Substitutions in a nanobody designed against a DUF985 protein

The target was a DUF985 domain-containing protein from Spirochaetota, possibly a single domain of it.

Target sequence: MNLKEYAKTFDLLPLEGEGGFFRRVHTFKDGSVIYYALDKEDFSHTHRLMTEEVWFHLDGSPVTIVLIDPEGNEEEHLLDKSNPILVVPGLWWQSARPKEGAALCATVMSPAWNEEEFTLAEEAFVNLHPKTRRLVQ

Starting nanobody, numbered sequentially along the chain: EVQLVESGGGLVQTGGSLRLSCTASGSISKFPNMGWYRQVPGTQYELVAGIVSRTTLVYEDSVKGRFTISRDNAKNTLYLQMNSLKPEDTGMYYCAGVDILTGRASWGQGTQVTVSS

Here is the predicted structure of the unmutated complex.
């Protein structure tokens, strides 16, 4: 299933800034759940959330996720049927890109109260982190 | 807030050496991630060398073995030792401190390096 087919099947819209396609499935008092679909061309660019986000692999290609901790250290993770859940701590930087084709995920996150911040990384930040740079270029 | 000032650029012949310095107006220890960048045609900036997580050194392949990045926290200075210079190293060199919390860079104004044949 390609990205356009995921978007049509699950009624997804483009996610501005970050990339990929999403739809909010549910909002609860302190968080939300979304569908999130991405491919090699339209993927989750390097960004930071103030709050914790949990990724769930649902269908399609394995997804490589590279994290940067608050000290600048990188971690590379593979999200797939064998390892379907990844917790991204708040304030860590993250990038996600499928290895081959399109992928469908869900994510759950608890937004920051009234000051929720989504921050895209500048190119200089990305270029300083080799695993991230390799993933998103 | 923190200002960065580069120095040490100039004209040098192929095979020569230069040492670039980047002095901060405040504590350089606020930047666990810092780097030297140069302007390359077709892009705005290319990383030359960096320090990540205060101690991990990163180099572009084209400068590996020829350039050495270092920092002196007591002097609030980041250095780039450039040896065996080639005409391809010609460019404007910028120092940047990268804020891990915001993902933004604080840039100096640059210093010109020109390598003649």

All structures and outcomes here were computed, and none was measured by experiment.

In round 1, glutamate in place of the binder's Met34 seemed to hurt predicted binding. The methionine, in CDR1, had only grazed the target's Leu128, and with glutamate the complex could not be placed reliably. This position usually faces the nanobody's core, where a charge would be costly. The starting design remained the baseline.

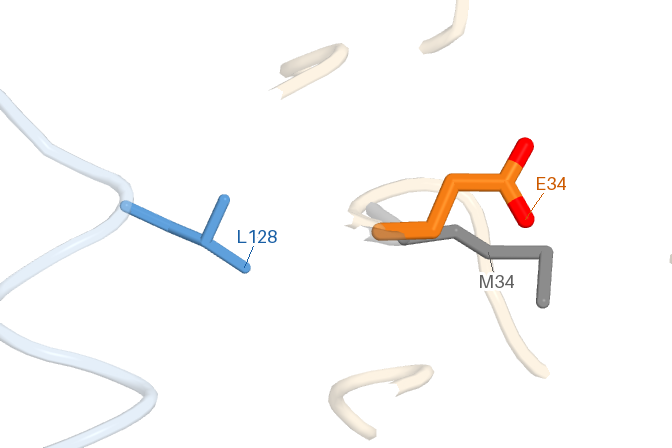
Glutamate in place of Met34 near the target's Leu128, with the old side chain gray, the new one orange and target residues blue. These views use one predicted model apiece and draw its polar contacts as dashes; some don't hold up in repeat predictions, and the text doesn't count them.

When asparagine in place of Arg104 was modeled in round 2, the complex was destabilized. This CDR3 arginine had lain against the target's Glu122 and formed a salt bridge with it. Asparagine, shorter and neutral, gave no dependable binding geometry and was dropped.

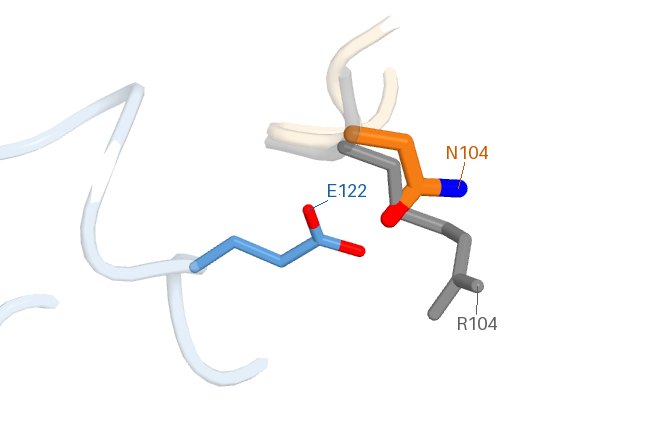
Asparagine in place of Arg104, with the target's Glu122.

Computationally, the round 3 binder carrying lysine in place of Arg104 bound comparably to the baseline. Lysine still rested on the target's Glu122 but made no salt bridge. The bridge therefore seemed dispensable, and asparagine may have lacked the length or the overall positive charge. Arginine stayed.

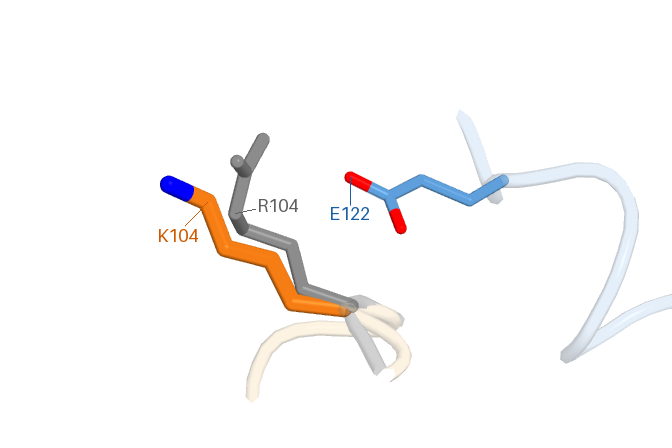
Lysine in place of Arg104, with the target's Glu122.

Round 4 assessed isoleucine in place of Met34, and the binder underperformed the baseline in the prediction. The pose was again uncertain, and the faint original contact with the target's Leu128 explained little. Since a hydrophobic replacement had also lost ground, methionine's particular shape may have supported the fold. It was retained.

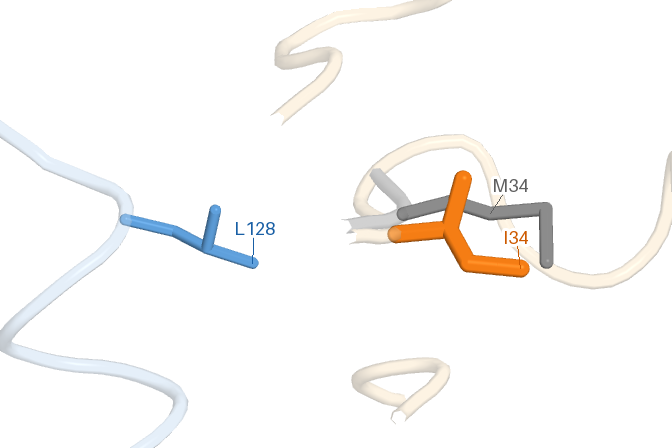
Isoleucine in place of Met34, with the target's Leu128.

The round 5 variant, with leucine in place of both Ile51 and Ser53 in CDR2, was predicted to bind worse. Ile51 had scarcely reached the target's Leu128, while Ser53 had hydrogen-bonded to the target's Asn73 and the backbone of its Glu71. No convincing pose emerged. A leucine side chain cannot make such bonds, which was a plausible cause, but neither substitution was tested alone. Both were discarded.

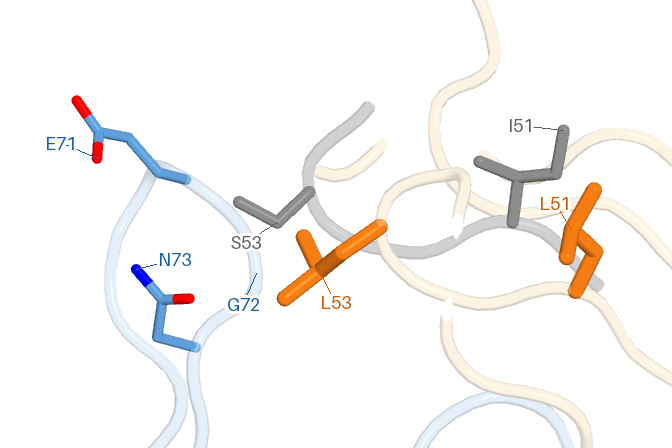
Leucine in place of Ser53 and Ile51, with the target's Glu71, Gly72 and Asn73.

In round 6, histidine in place of Asn33 compromised predicted affinity. The CDR1 asparagine had sat against Leu128, on a helix of the target. With histidine the binder found no settled position, perhaps because the ring was too bulky there. The baseline was unchanged.

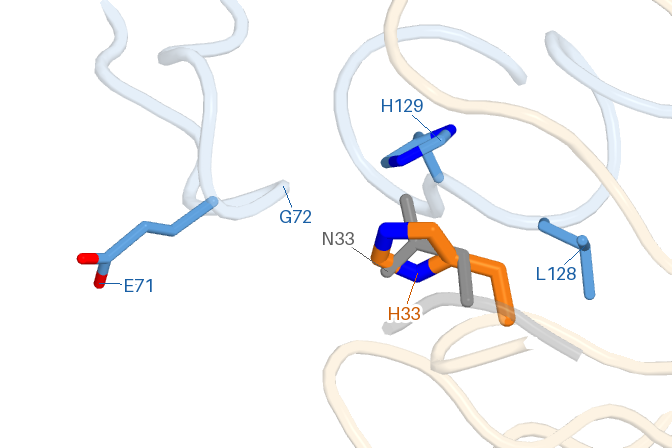
Histidine in place of Asn33, with the target's Glu71, Gly72, Leu128 and His129.

In round 7, asparagine in place of Gly50 together with leucine in place of Gly103 seemed to hurt modeled binding. Gly50 in CDR2 had brushed the target's Leu128, and Gly103 in CDR3 had made a backbone-to-backbone hydrogen bond with the target's Glu122. The variant's placement was unreliable. Either new side chain could have crowded a close approach, and neither was kept.

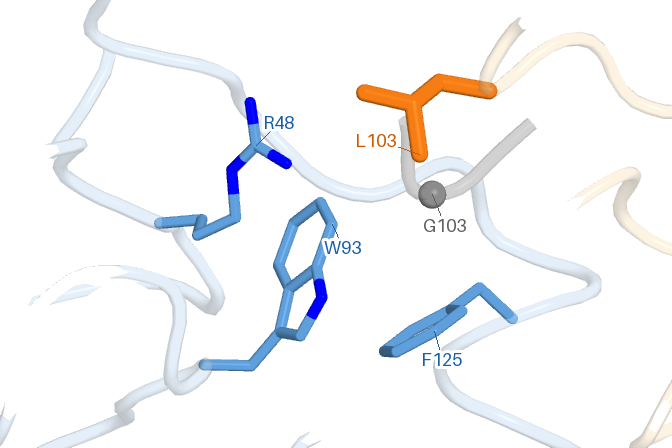
Leucine in place of Gly103, with the variant laid onto the earlier design's pose and the target's Arg48, Trp93 and Phe125 drawn.

When serine in place of Asn33 and glutamate in place of Val58 were modeled in round 8, the complex was greatly stabilized. Ser33 kept the contact with the target's Leu128. In CDR2, Glu58 lay on the target's Pro130 as valine had, and added a salt bridge to the target's Arg133, while the binder's Glu60 lost its own bridge to that arginine. The binder's Val52 gained contact with the target's His129, and its Ser53 lost the hydrogen bond to Glu71. Glutamate plausibly suited the site by combining a carbon stretch for the proline with a charge for the arginine, though the gain could not be divided between the substitutions. Both entered the baseline.

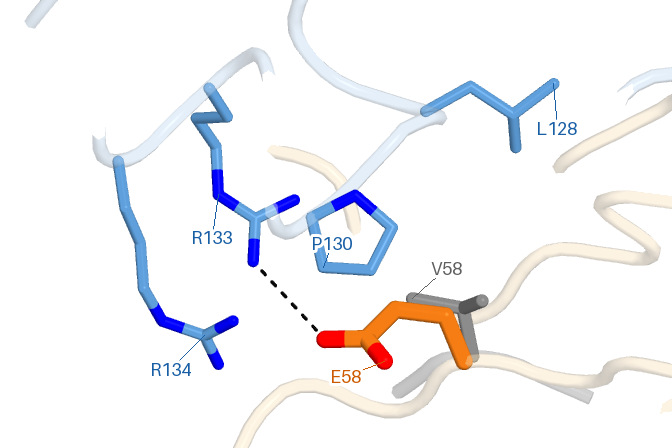
Glutamate in place of Val58, with the target's Leu128, Pro130, Arg133 and Arg134.

Computationally, the round 9 binder carrying asparagine in place of Ser33 and arginine in place of Gly50 bound very unfavorably compared with the baseline. Both original residues had been close to the target's Leu128, and the variant had no trustworthy pose. Asparagine had been accommodated in the starting design, so the large, charged arginine was the likelier obstacle, although undoing the serine may also have cost something. The pair was set aside.

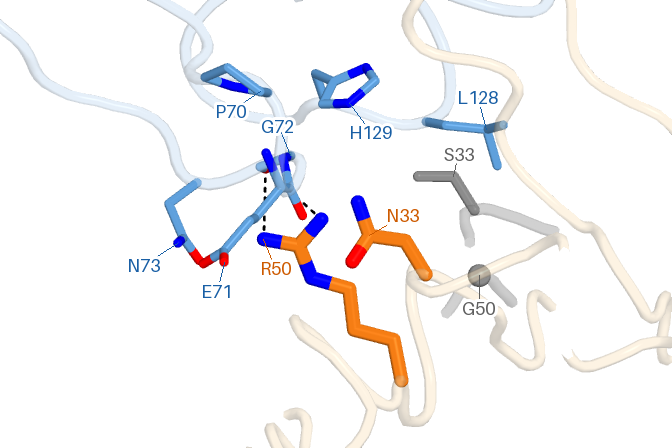
Asparagine in place of Ser33 and arginine in place of Gly50, with the target's Pro70, Glu71, Gly72, Asn73, Leu128 and His129.

Round 10 assessed proline in place of Gly103, and the modeled binder fell far short of the baseline. Glycine's backbone had hydrogen-bonded to that of the target's Glu122, whereas the proline variant could not be positioned with confidence. Proline lacks a backbone amide hydrogen and restricts loop shape, and either property could have disrupted this stretch of CDR3. Glycine stayed.

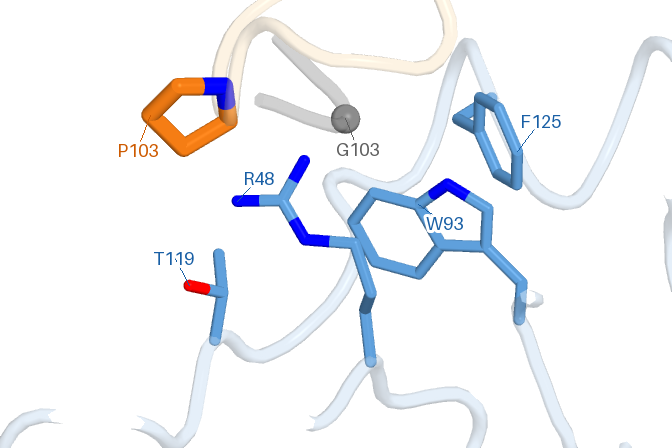
Proline in place of Gly103, with the target's Arg48, Trp93, Thr119 and Phe125.

The round 11 variant, with phenylalanine in place of Gly50 and asparagine in place of Arg104, was expected to bind much worse. Gly50 had lightly touched the target's Leu128 and Arg104 had rested on its Glu122, but no clear arrangement survived the substitutions. Asparagine at 104 had already been unfavorable alone, so the ring's share was unknown. Every variant with a side chain at 50 had fared poorly, suggesting little room, but each had carried another substitution. Neither change was adopted.

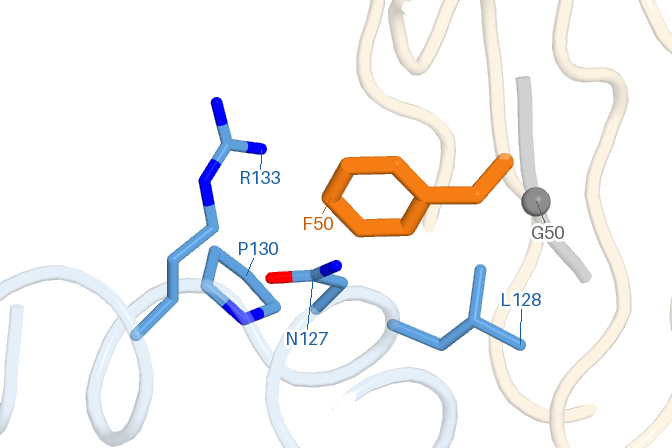
Phenylalanine in place of Gly50, with the target's Asn127, Leu128, Pro130 and Arg133.

In round 12, proline in place of Glu58 compromised computed affinity. Glutamate had engaged the target's Pro130 and Arg133, and proline kept no lasting contact. The binder's Tyr37 also lost its packing and hydrogen bond with the target's Ala124, and its Val52 traded the target's His129 for Gly72. Hydrogen bonds gained from the binder's Ser33 to His129 and from its Ser53 to the Glu71 backbone evidently did not compensate. This supported a role for Glu58, which was retained, although proline may also have distorted the backbone.

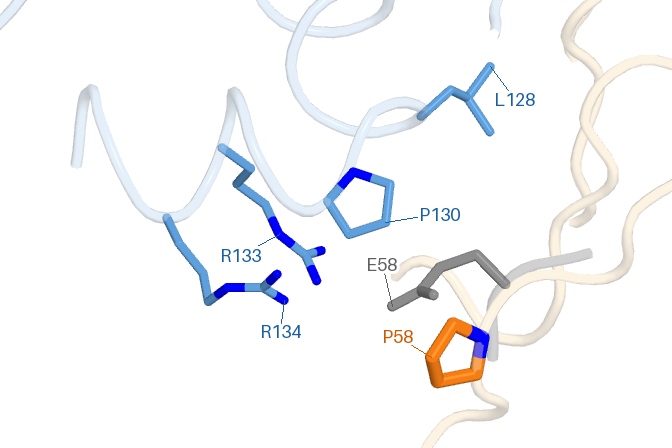
Proline in place of Glu58, with the target's Leu128, Pro130, Arg133 and Arg134.

In round 13, serine in place of Gly103 seemed to help predicted binding. Serine, like glycine, hydrogen-bonded to the backbone of the target's Glu122, and it also nestled against the target's Trp93, Ala121 and Phe125. The binder's Ala105 lost its backbone hydrogen bond to Glu122. A small side chain apparently filled spare room without the constraints of proline or the bulk of leucine. Ser103 joined the baseline.

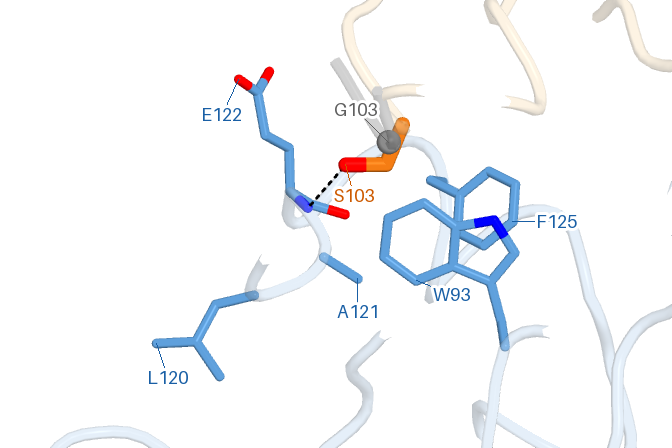
Serine in place of Gly103, with the target's Trp93, Leu120, Ala121, Glu122 and Phe125.

When threonine in place of Val98 and asparagine in place of Ser103 were modeled in round 14, the complex was severely destabilized. Val98 in CDR3 had packed against the target's Phe125 and Leu128, and Ser103 had fitted beside its Trp93, Ala121 and Phe125. The variant's pose was unresolved. Threonine would bring a hydroxyl to a hydrophobic patch, and asparagine might overfill the serine's space, but the effects could not be separated. Both were rejected.

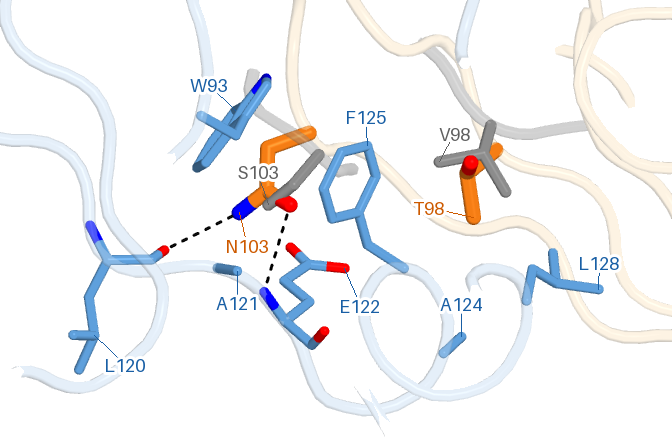
Asparagine in place of Ser103 and threonine in place of Val98, with the target's Trp93, Leu120, Ala121, Glu122, Ala124, Phe125 and Leu128.

Computationally, the round 15 binder carrying glycine in place of Ser103 and valine in place of Ala105 bound far more favorably than the baseline. In CDR3, Ala105 had only skimmed the target's Glu122 and Ala124, and the larger valine packed against both. Gly103 kept just faint contact with the target's Trp93, Glu122 and Phe125. The binder's Ser33 gained a hydrogen bond to the target's His129, while its Val98 left Leu128 and its Arg104 lost both packing and salt bridge with Glu122. This variant differed from the round 8 baseline only by Val105, so the advance over that design belonged to valine, probably through better filling of the surface. Valine was never tested alongside Ser103. Both substitutions were accepted.

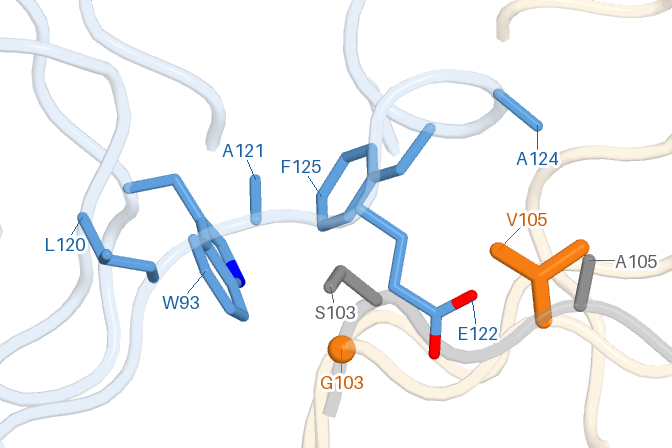
Glycine in place of Ser103 and valine in place of Ala105, with the target's Trp93, Leu120, Ala121, Glu122, Ala124 and Phe125.

The round 15 design was the best overall, with a confidently modeled interface and far better predicted binding than the start. It carried serine in place of Asn33, glutamate in place of Val58 and valine in place of Ala105.

Final sequence: EVQLVESGGGLVQTGGSLRLSCTASGSISKFPSMGWYRQVPGTQYELVAGIVSRTTLEYEDSVKGRFTISRDNAKNTLYLQMNSLKPEDTGMYYCAGVDILTGRVSWGQGTQVTVSS

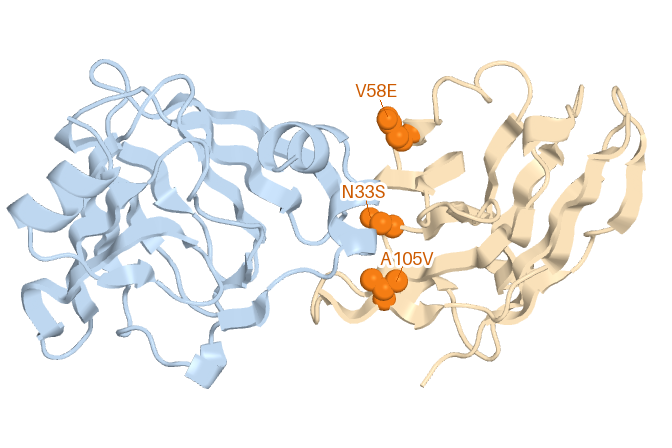
The whole final complex, with the target pale blue, the binder pale orange and the side chains that differ from the start as orange spheres.

The predictions favored a binder that covered the target's helical Ala124, Phe125 and Leu128 with mostly hydrophobic side chains. The binder's Tyr37, Val105 and Trp107 met Ala124, with Tyr37 also hydrogen-bonding to its backbone. The binder's Val98 and Ile100 met Phe125, and its Leu47 and Val52 met Leu128. Around this patch, the favored binder residues were a small serine at 33 for the target's Leu128 and His129, a glutamate at 58 for Pro130 and Arg133, and a serine at 53 for Asn73. The binder's Ile100 and Leu101 rested on the target's Pro70 and made backbone hydrogen bonds to Trp93 and Arg48, respectively.

Elsewhere in the binder, the predictions favored methionine at 34, glycine or serine at 103, and a long basic residue at 104, though its salt bridge was not required. They disfavored histidine at 33, glutamate or isoleucine at 34, proline at 58 or 103, and asparagine at 104. On the weaker evidence of paired substitutions, they also argued against a side chain at 50, leucine at 51 or 53, threonine at 98, and leucine or asparagine at 103.